Target, a type 1 pili tip component (possibly a single domain of it): MRITQLLAEWEAQASDAVTLKEYLLRLPLYDAARVSALVEMFPGRTEQQIITELLTVALDELGEAMPYIQGTKVIGEDECGDPIYEDVGLTPRYGALTQKYLASYSKELKGNS

Starting design, a 94-residue minibinder: SAKRELIEVIEELLDILDERLSKPDSKHAFYYRIVDSILERFLEALDKGESDKEQYKEVRNRMQHLLFDMKEDGTDPEVIELAKKLIRLMREME

Folding the sequences together gives this model.
Amino acid sequence: MRITQLLAEWEAQASDAVTLKEYLLRLPLYDAARVSALVEMFPGRTEQQIITELLTVALDELGEAMPYIQGTKVIGEDECGDPIYEDVGLTPRYGALTQKYLASYSKELKGNS
Amino acid sequence: SAKRELIEVIEELLDILDERLSKPDSKHAFYYRIVDSILERFLEALDKGESDKEQYKEVRNRMQHLLFDMKEDGTDPEVIELAKKLIRLMREME
Repeated sequence: MRITQLLAEWEAQASDAVTLKEYLLRLPLYDAARVSALVEMFPGRTEQQIITELLTVALDELGEAMPYIQGTKVIGEDECGDPIYEDVGLTPRYGALTQKYLASYSKELKGNS
Repeated sequence: SAKRELIEVIEELLDILDERLSKPDSKHAFYYRIVDSILERFLEALDKGESDKEQYKEVRNRMQHLLFDMKEDGTDPEVIELAKKLIRLMREME
């Protein structure tokens, strides 16, 4: 491994910001047992790392699983001239709320630096 | 071939999205993560020969809506141009 490759890896890891907000959770017994088992199986990761990495994957899959539901209103045209219909599913509101909180948490981080 | 060109555009877009997602507090992380996930599944289906017209239509519709929302935010022109190319290629293959 060259030093330039190592520096790129460190820069990539430094981009994973976390909130100032802390989460205090009591897990269902089966979930807690599975997390504890994974901690014992993979000692190179902390319990927090395992939980946060699993949560990220689950939230990504949740976003994909929200179906596009075509409404009747045409909101525009694509690059080929085909109509774009309004999405009347969950995605627009989930996306808007996600961006709202991302901006709020990002502002908190920059305000404390 | 058209299929080969489609795969190359998808792979290029996934590479760029992965780079953008590595940055802290990305304004568009929500849409980048959804598009990254959808395209990874689509690429897998294309490699296995398991894709069909309904999947093409669904992916195209998802890309249209993501692109429309990103243009309203003044989002990354590199992502926008690749998304437009992807939509055109998929339209031609339907």

The site spanned a helical face of the target, including Asp60, Glu64 and the stretch from Thr91 to Ser106, and a neighboring region of strands and loops, including Tyr68, Ile75, Asp78 and Ile84. Binder helix 2 lay against the helical face, while helices 3 and 4 covered the strands and loops. All structures and binding effects here, however believable, were computed and not measured. Replacements were always in the binder, and each step was built on and compared with the current lead, initially the starting design.

The first step was Ser22→Thr + His28→Leu + Arg33→Lys + Arg62→Ile. Ser22 and His28 had no stable partners, while Arg33 formed a salt bridge with target Asp60 and Arg62 hydrogen-bonded to the backbone of target Met66. The predicted effect was negative. No reliable pose emerged, though isoleucine's inability to make that side-chain hydrogen bond may have contributed.

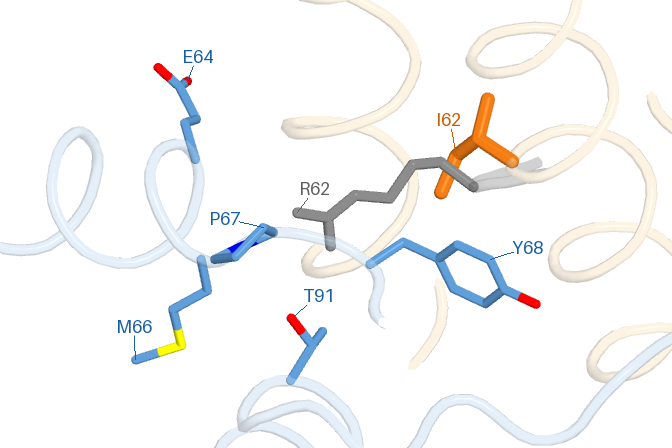
Arg62→Ile near target Glu64, Met66 and Tyr68, with the old side chain gray, the new one orange and target residues blue. Each close-up shows one of several predicted models, with close polar atoms joined by dashes; the text follows the consensus of the predictions, so the two can differ.

Next came Phe30→Leu + Tyr31→Phe + Gln64→Leu + Lys84→Ala. Phe30 in helix 2 rested on target Thr91, Tyr94, Gly95 and Thr98, and Tyr31 had no regular contact. Gln64 hydrogen-bonded to target Asp78, and Lys84 paired with target Glu79. The result was a large predicted loss, with the binder's placement uncertain. Giving up an aromatic ring and two polar links at once was a likely cause.

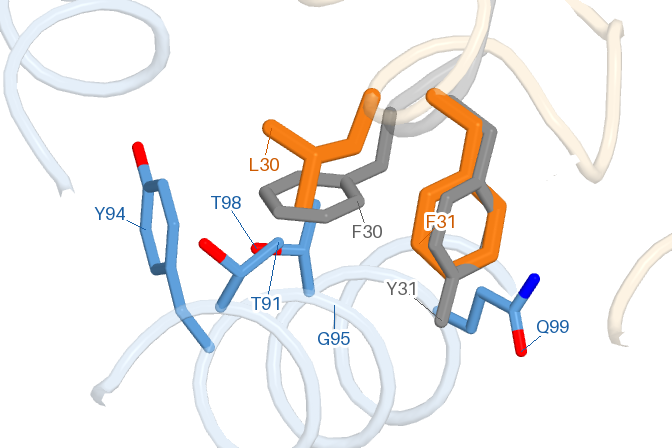
Phe30→Leu + Tyr31→Phe beside target Thr91, Tyr94, Gly95 and Thr98.

Arg41→Lys + Asn61→Arg altered a helix 2 salt bridge to target Glu64 and a helix 3 contact with target Tyr68. This design was superior by the score and became the current lead. Lys41 kept the bridge, while Arg61 only grazed the target. The benefit may have been indirect: binder Arg62 gained a bridge to target Glu64, and binder His65 reached target Ile75 and the backbone of Asp87, although some other polar links disappeared.

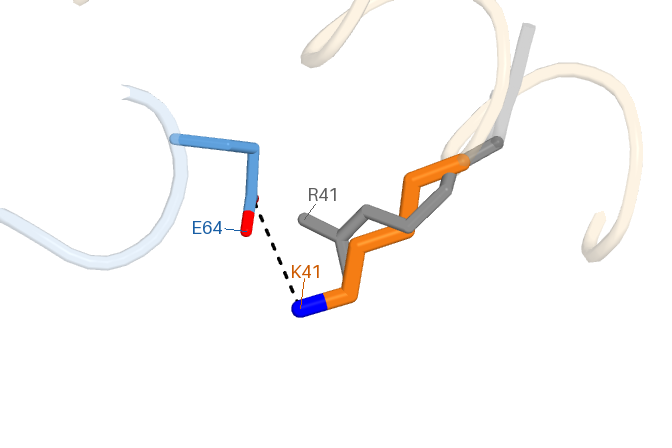
Arg41→Lys beside target Glu64.

The following step combined Lys41→Arg + Arg62→Ile + Gln64→Glu + Arg88→Trp. Lys41 and Arg62 both paired with target Glu64, Gln64 bonded to target Asp78, and Arg88 in helix 4 lay against target Cys80. The set was predicted to weaken binding greatly and gave no dependable pose. Removing two positive charges and adding a negative one probably suited this acidic surface poorly.

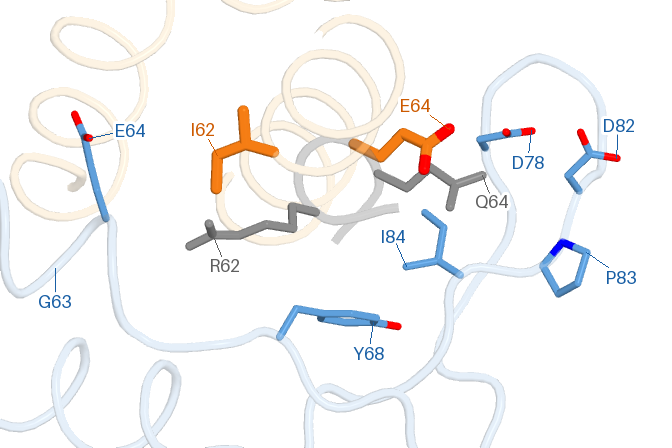
Gln64→Glu + Arg62→Ile near target Glu64, Tyr68, Asp78 and Ile84.

In Arg62→Lys + Leu82→Ile, the leucine had no lasting target contact. The arginine bonded to the backbone of target Glu64 and Met66, bridged to the Glu64 side chain and leaned on target Tyr68. The predicted effect was about neutral, and the current lead stayed. Lys62 retained only the bond to the target Glu64 backbone, and Ile82 touched nothing. A long, positive side chain apparently sufficed here.

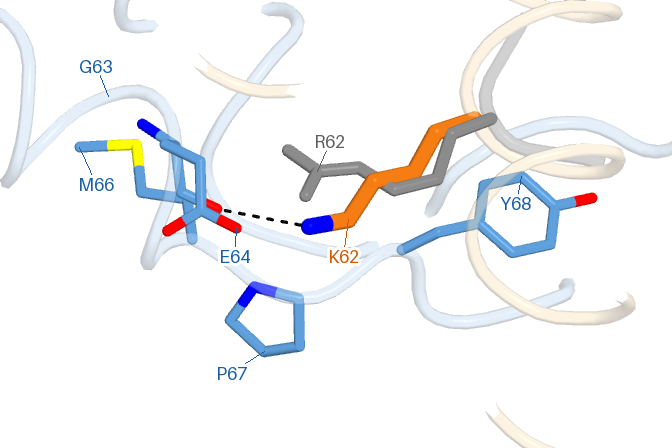
Arg62→Lys near target Glu64, Met66 and Tyr68.

Pro24→Tyr + Arg61→His replaced a loop proline that brushed target Ser15 and Ala17 and an arginine that skimmed target Tyr68 and Gln70. The pair was inferior by the score. Tyr24 hardly met the target, and His61 settled against target Tyr68. Binder Arg62 lost its salt bridge and binder His65 some packing, which may have outweighed new contacts from helix 4.

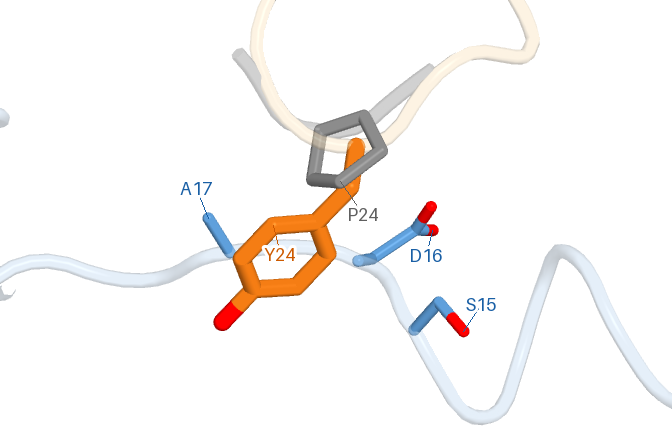
Pro24→Tyr near target Ser15, Asp16 and Ala17.

Asp15→Ala + Glu58→Phe + Arg61→Ala + Arg62→Lys changed two residues without steady partners, then the light contact at 61 and the polar network at 62. A predicted loss followed. Phe58 and Ala61 both packed against target Tyr68, but Lys62 made only glancing contacts, and binder His65 lost its hold on target Ile75, Glu86 and Asp87. Extra nonpolar contact seemingly did not make up for this.

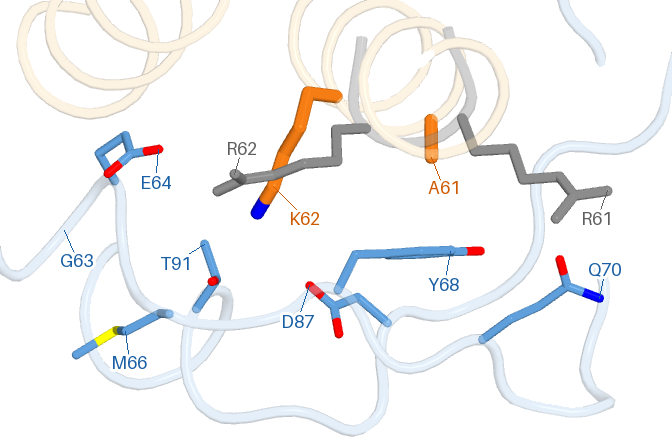
Arg62→Lys + Arg61→Ala near target Glu64, Met66, Tyr68 and Gln70.

Phe30→Gln + Ile87→Lys involved the ring lying over target Tyr94 and Gly95 and a helix 4 residue at the fringe of target Asp78. The predicted effect was strongly negative, and the pose was unresolved. Glycine leaves a helix surface open for a flat ring, which flexible, polar glutamine would probably replace poorly.

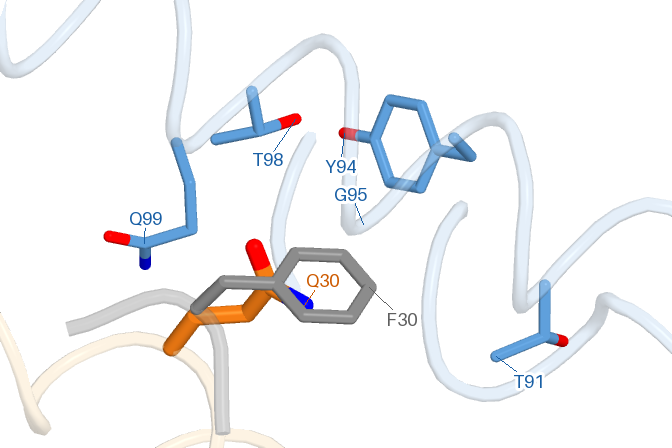
Phe30→Gln beside target Thr91, Tyr94, Gly95 and Thr98.

The next step was Arg61→Asn + His65→Val + Phe68→His + Arg88→Lys. On the target, Arg61 had grazed Tyr68 and Gln70, His65 had touched Tyr68, Ile75, Ile84, Glu86 and Asp87, Phe68 had covered Ile75 and Ile84, and Arg88 had met Cys80. Together they were predicted to strengthen binding and were carried forward. Asn61 and Val65 packed on target Tyr68, while His68 and Lys88 kept their predecessors' partners. Binder Arg62 added a bond to the backbone of target Gly63, so smaller neighbors may have let it seat better.

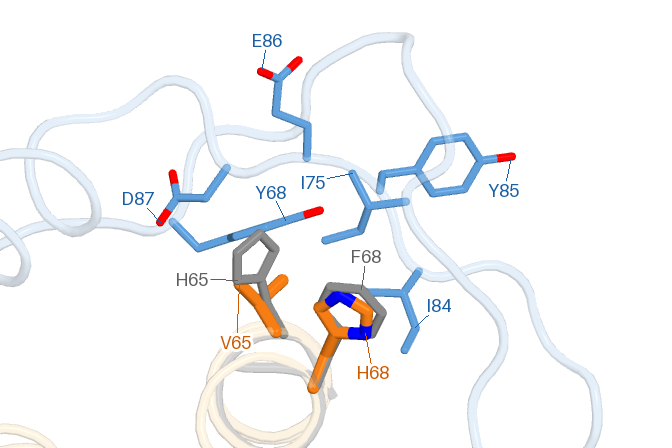
His65→Val + Phe68→His near target Tyr68, Ile75, Ile84 and Asp87.

Arg62→Tyr + Lys88→Asn exchanged the arginine, by then bonded to the backbone of target Gly63, Glu64 and Met66, and the lysine against target Cys80. The design was far inferior by the score and could not be placed with confidence. Tyrosine lacks arginine's charge and multiple hydrogen-bond donors, a plausible reason, although Asn88 also removed a charge.

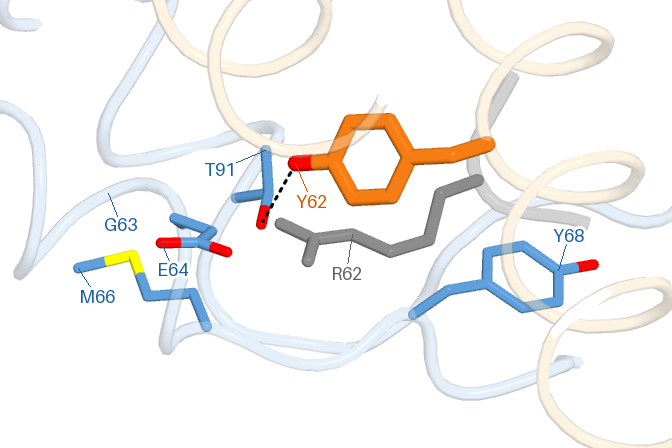
Arg62→Tyr near target Gly63, Glu64, Met66 and Tyr68.

Before Lys27→Ser + Phe30→Gln + Ile38→Lys, loop residue Lys27 lightly touched target Gln99 and Leu102, Phe30 filled its helical patch, and Ile38 just reached target Glu64. The predicted loss was large. Ser27 stayed marginal and Lys38 bonded to the backbone of target Glu64, but Gln30 covered only target Tyr94 and Gly95. That shrunken footprint, along with backbone bonds lost by binder Arg62, offered a likely explanation.

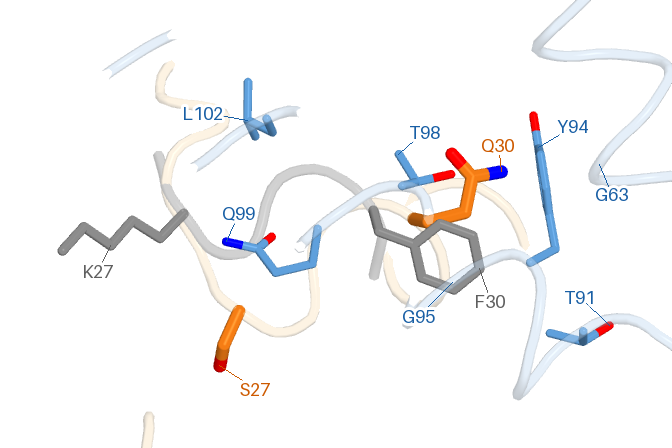
Phe30→Gln + Lys27→Ser near target Tyr94, Gly95, Gln99 and Leu102.

Ala29→Gly + Arg33→Lys, both in helix 2, replaced a faint contact with target Leu102 and the bridge to target Asp60. This was predicted to weaken binding sharply. Gly29 had no stable contact, yet Lys33 kept the bridge, so the contacts explained little. Glycine may have destabilized the helix next to Phe30, or lysine may have been a poorer substitute than it looked.

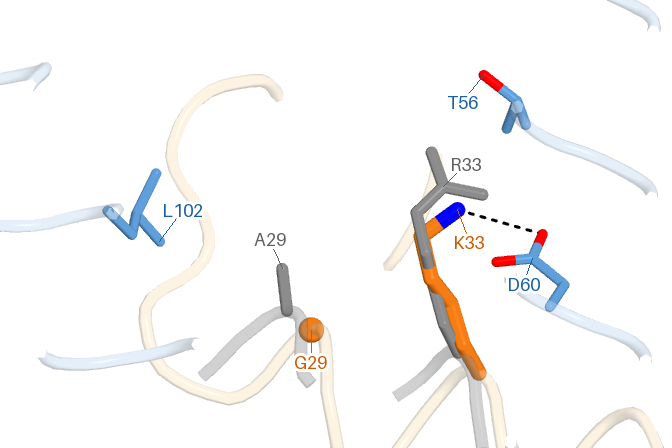
Arg33→Lys + Ala29→Gly near target Thr56, Asp60 and Leu102.

Phe30→Leu + Glu58→Asn + Ile87→Val concerned the ring on the target helix, a hydrogen bond to the backbone of target Tyr68, and a slight contact with target Asp78. The predicted effect was heavily negative, with no trustworthy pose. Leucine preserved nonpolar character, hinting that the ring's size and flatness mattered too, though the other replacements could have contributed.

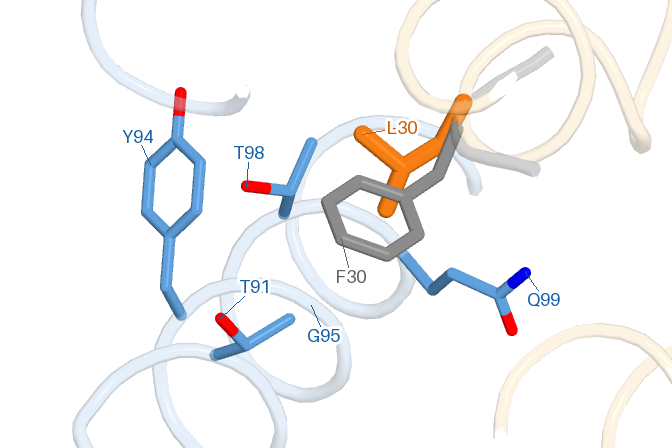
Phe30→Leu beside target Thr91, Tyr94, Gly95 and Thr98.

Phe30→Gln + Arg62→His changed both the ring over target Gly95 and the arginine gripping the backbone around target Glu64. A large predicted loss resulted, and the binder found no clear position. Histidine is shorter and mostly uncharged, so both attachment points were probably compromised.

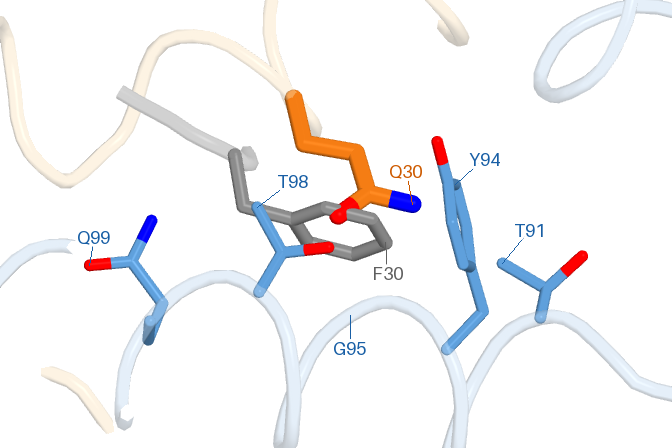
Phe30→Gln against target Thr91, Tyr94, Gly95 and Thr98.

His28→Asn was a single replacement at a loop position with no steady target contact. It brought a predicted gain and was kept. Asn28 made no contact either, but the backbone of binder Lys27 now bonded to target Gln99, and binder Arg62 to target Thr91, while a few contacts elsewhere lapsed. Asparagine often favors turns and may have improved the loop's shape.

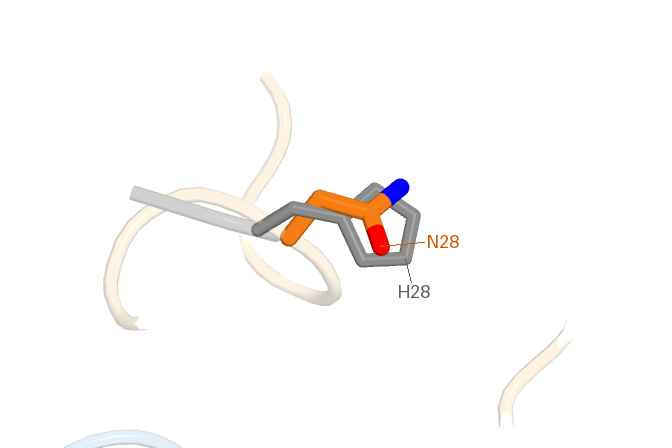
His28→Asn, with no target residue close enough to be drawn.

In Leu21→Ile + Ser26→Leu + Leu89→Ala, only loop residue Ser26 had a regular partner, target Leu102. The combination was superior by the score and was adopted. Leu26 packed against both Leu102 and Ser106 of the target, while Ile21 and Ala89 stayed out of the interface. Broader nonpolar contact was the likeliest reason, though Leu26 was not tested alone.

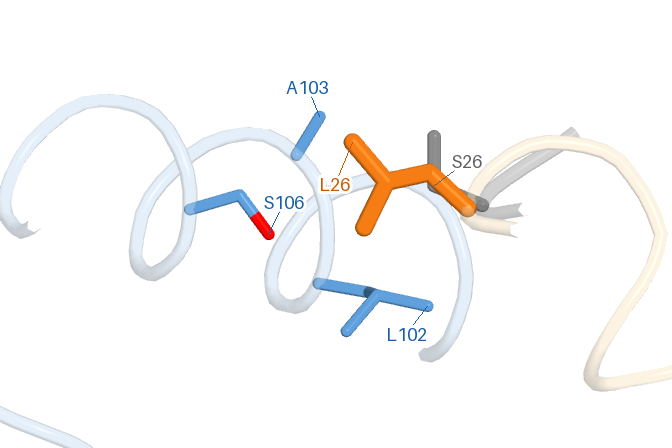
Ser26→Leu beside target Leu102, Ala103 and Ser106.

That design was the best overall, far superior to the start by the score and with a confidently predicted interface. It carried Ile21, Leu26, Asn28, Lys41, Val65, His68, Lys88 and Ala89.

Final design: SAKRELIEVIEELLDILDERISKPDLKNAFYYRIVDSILEKFLEALDKGESDKEQYKEVRNRMQVLLHDMKEDGTDPEVIELAKKLIKAMREME

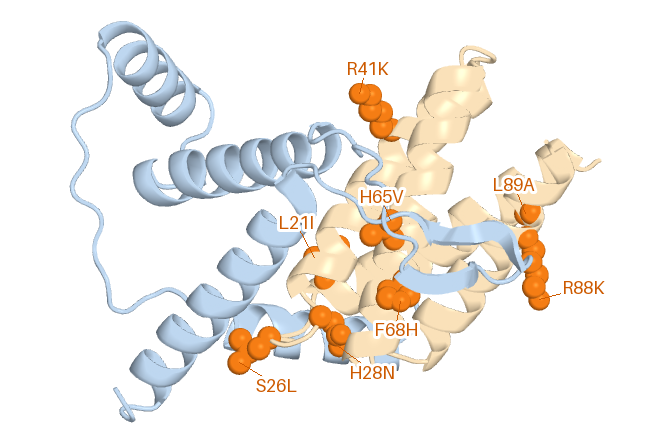
The final complex, with the target pale blue, the binder pale orange and side chains that differ from the start as orange spheres.

On the target's helical face, the predictions favored phenylalanine at binder position 30 over target Thr91, Tyr94, Gly95 and Thr98, with leucine at 26 against target Leu102 and asparagine at 28 in the loop. They favored positive side chains facing the target's acids: Arg33 at Asp60, Lys41 at Glu64 and Arg91 at Asp82. Binder position 62 called for a long, positive hydrogen-bond donor to the target backbone from Gly63 to Met66, with arginine preferred and lysine tolerated in one combination. Compact Asn61 and Val65 suited target Tyr68, while binder Gln64 supplied a hydrogen bond to target Asp78 and binder His68 covered target Ile75.

The predictions argued against leucine or glutamine at 30, isoleucine, tyrosine or histidine at 62, and Gly29 together with Lys33. They also discouraged trading polar partners of the acidic patch for nonpolar or negative ones. Each warning rested on combined replacements, with the most consistent evidence at position 30.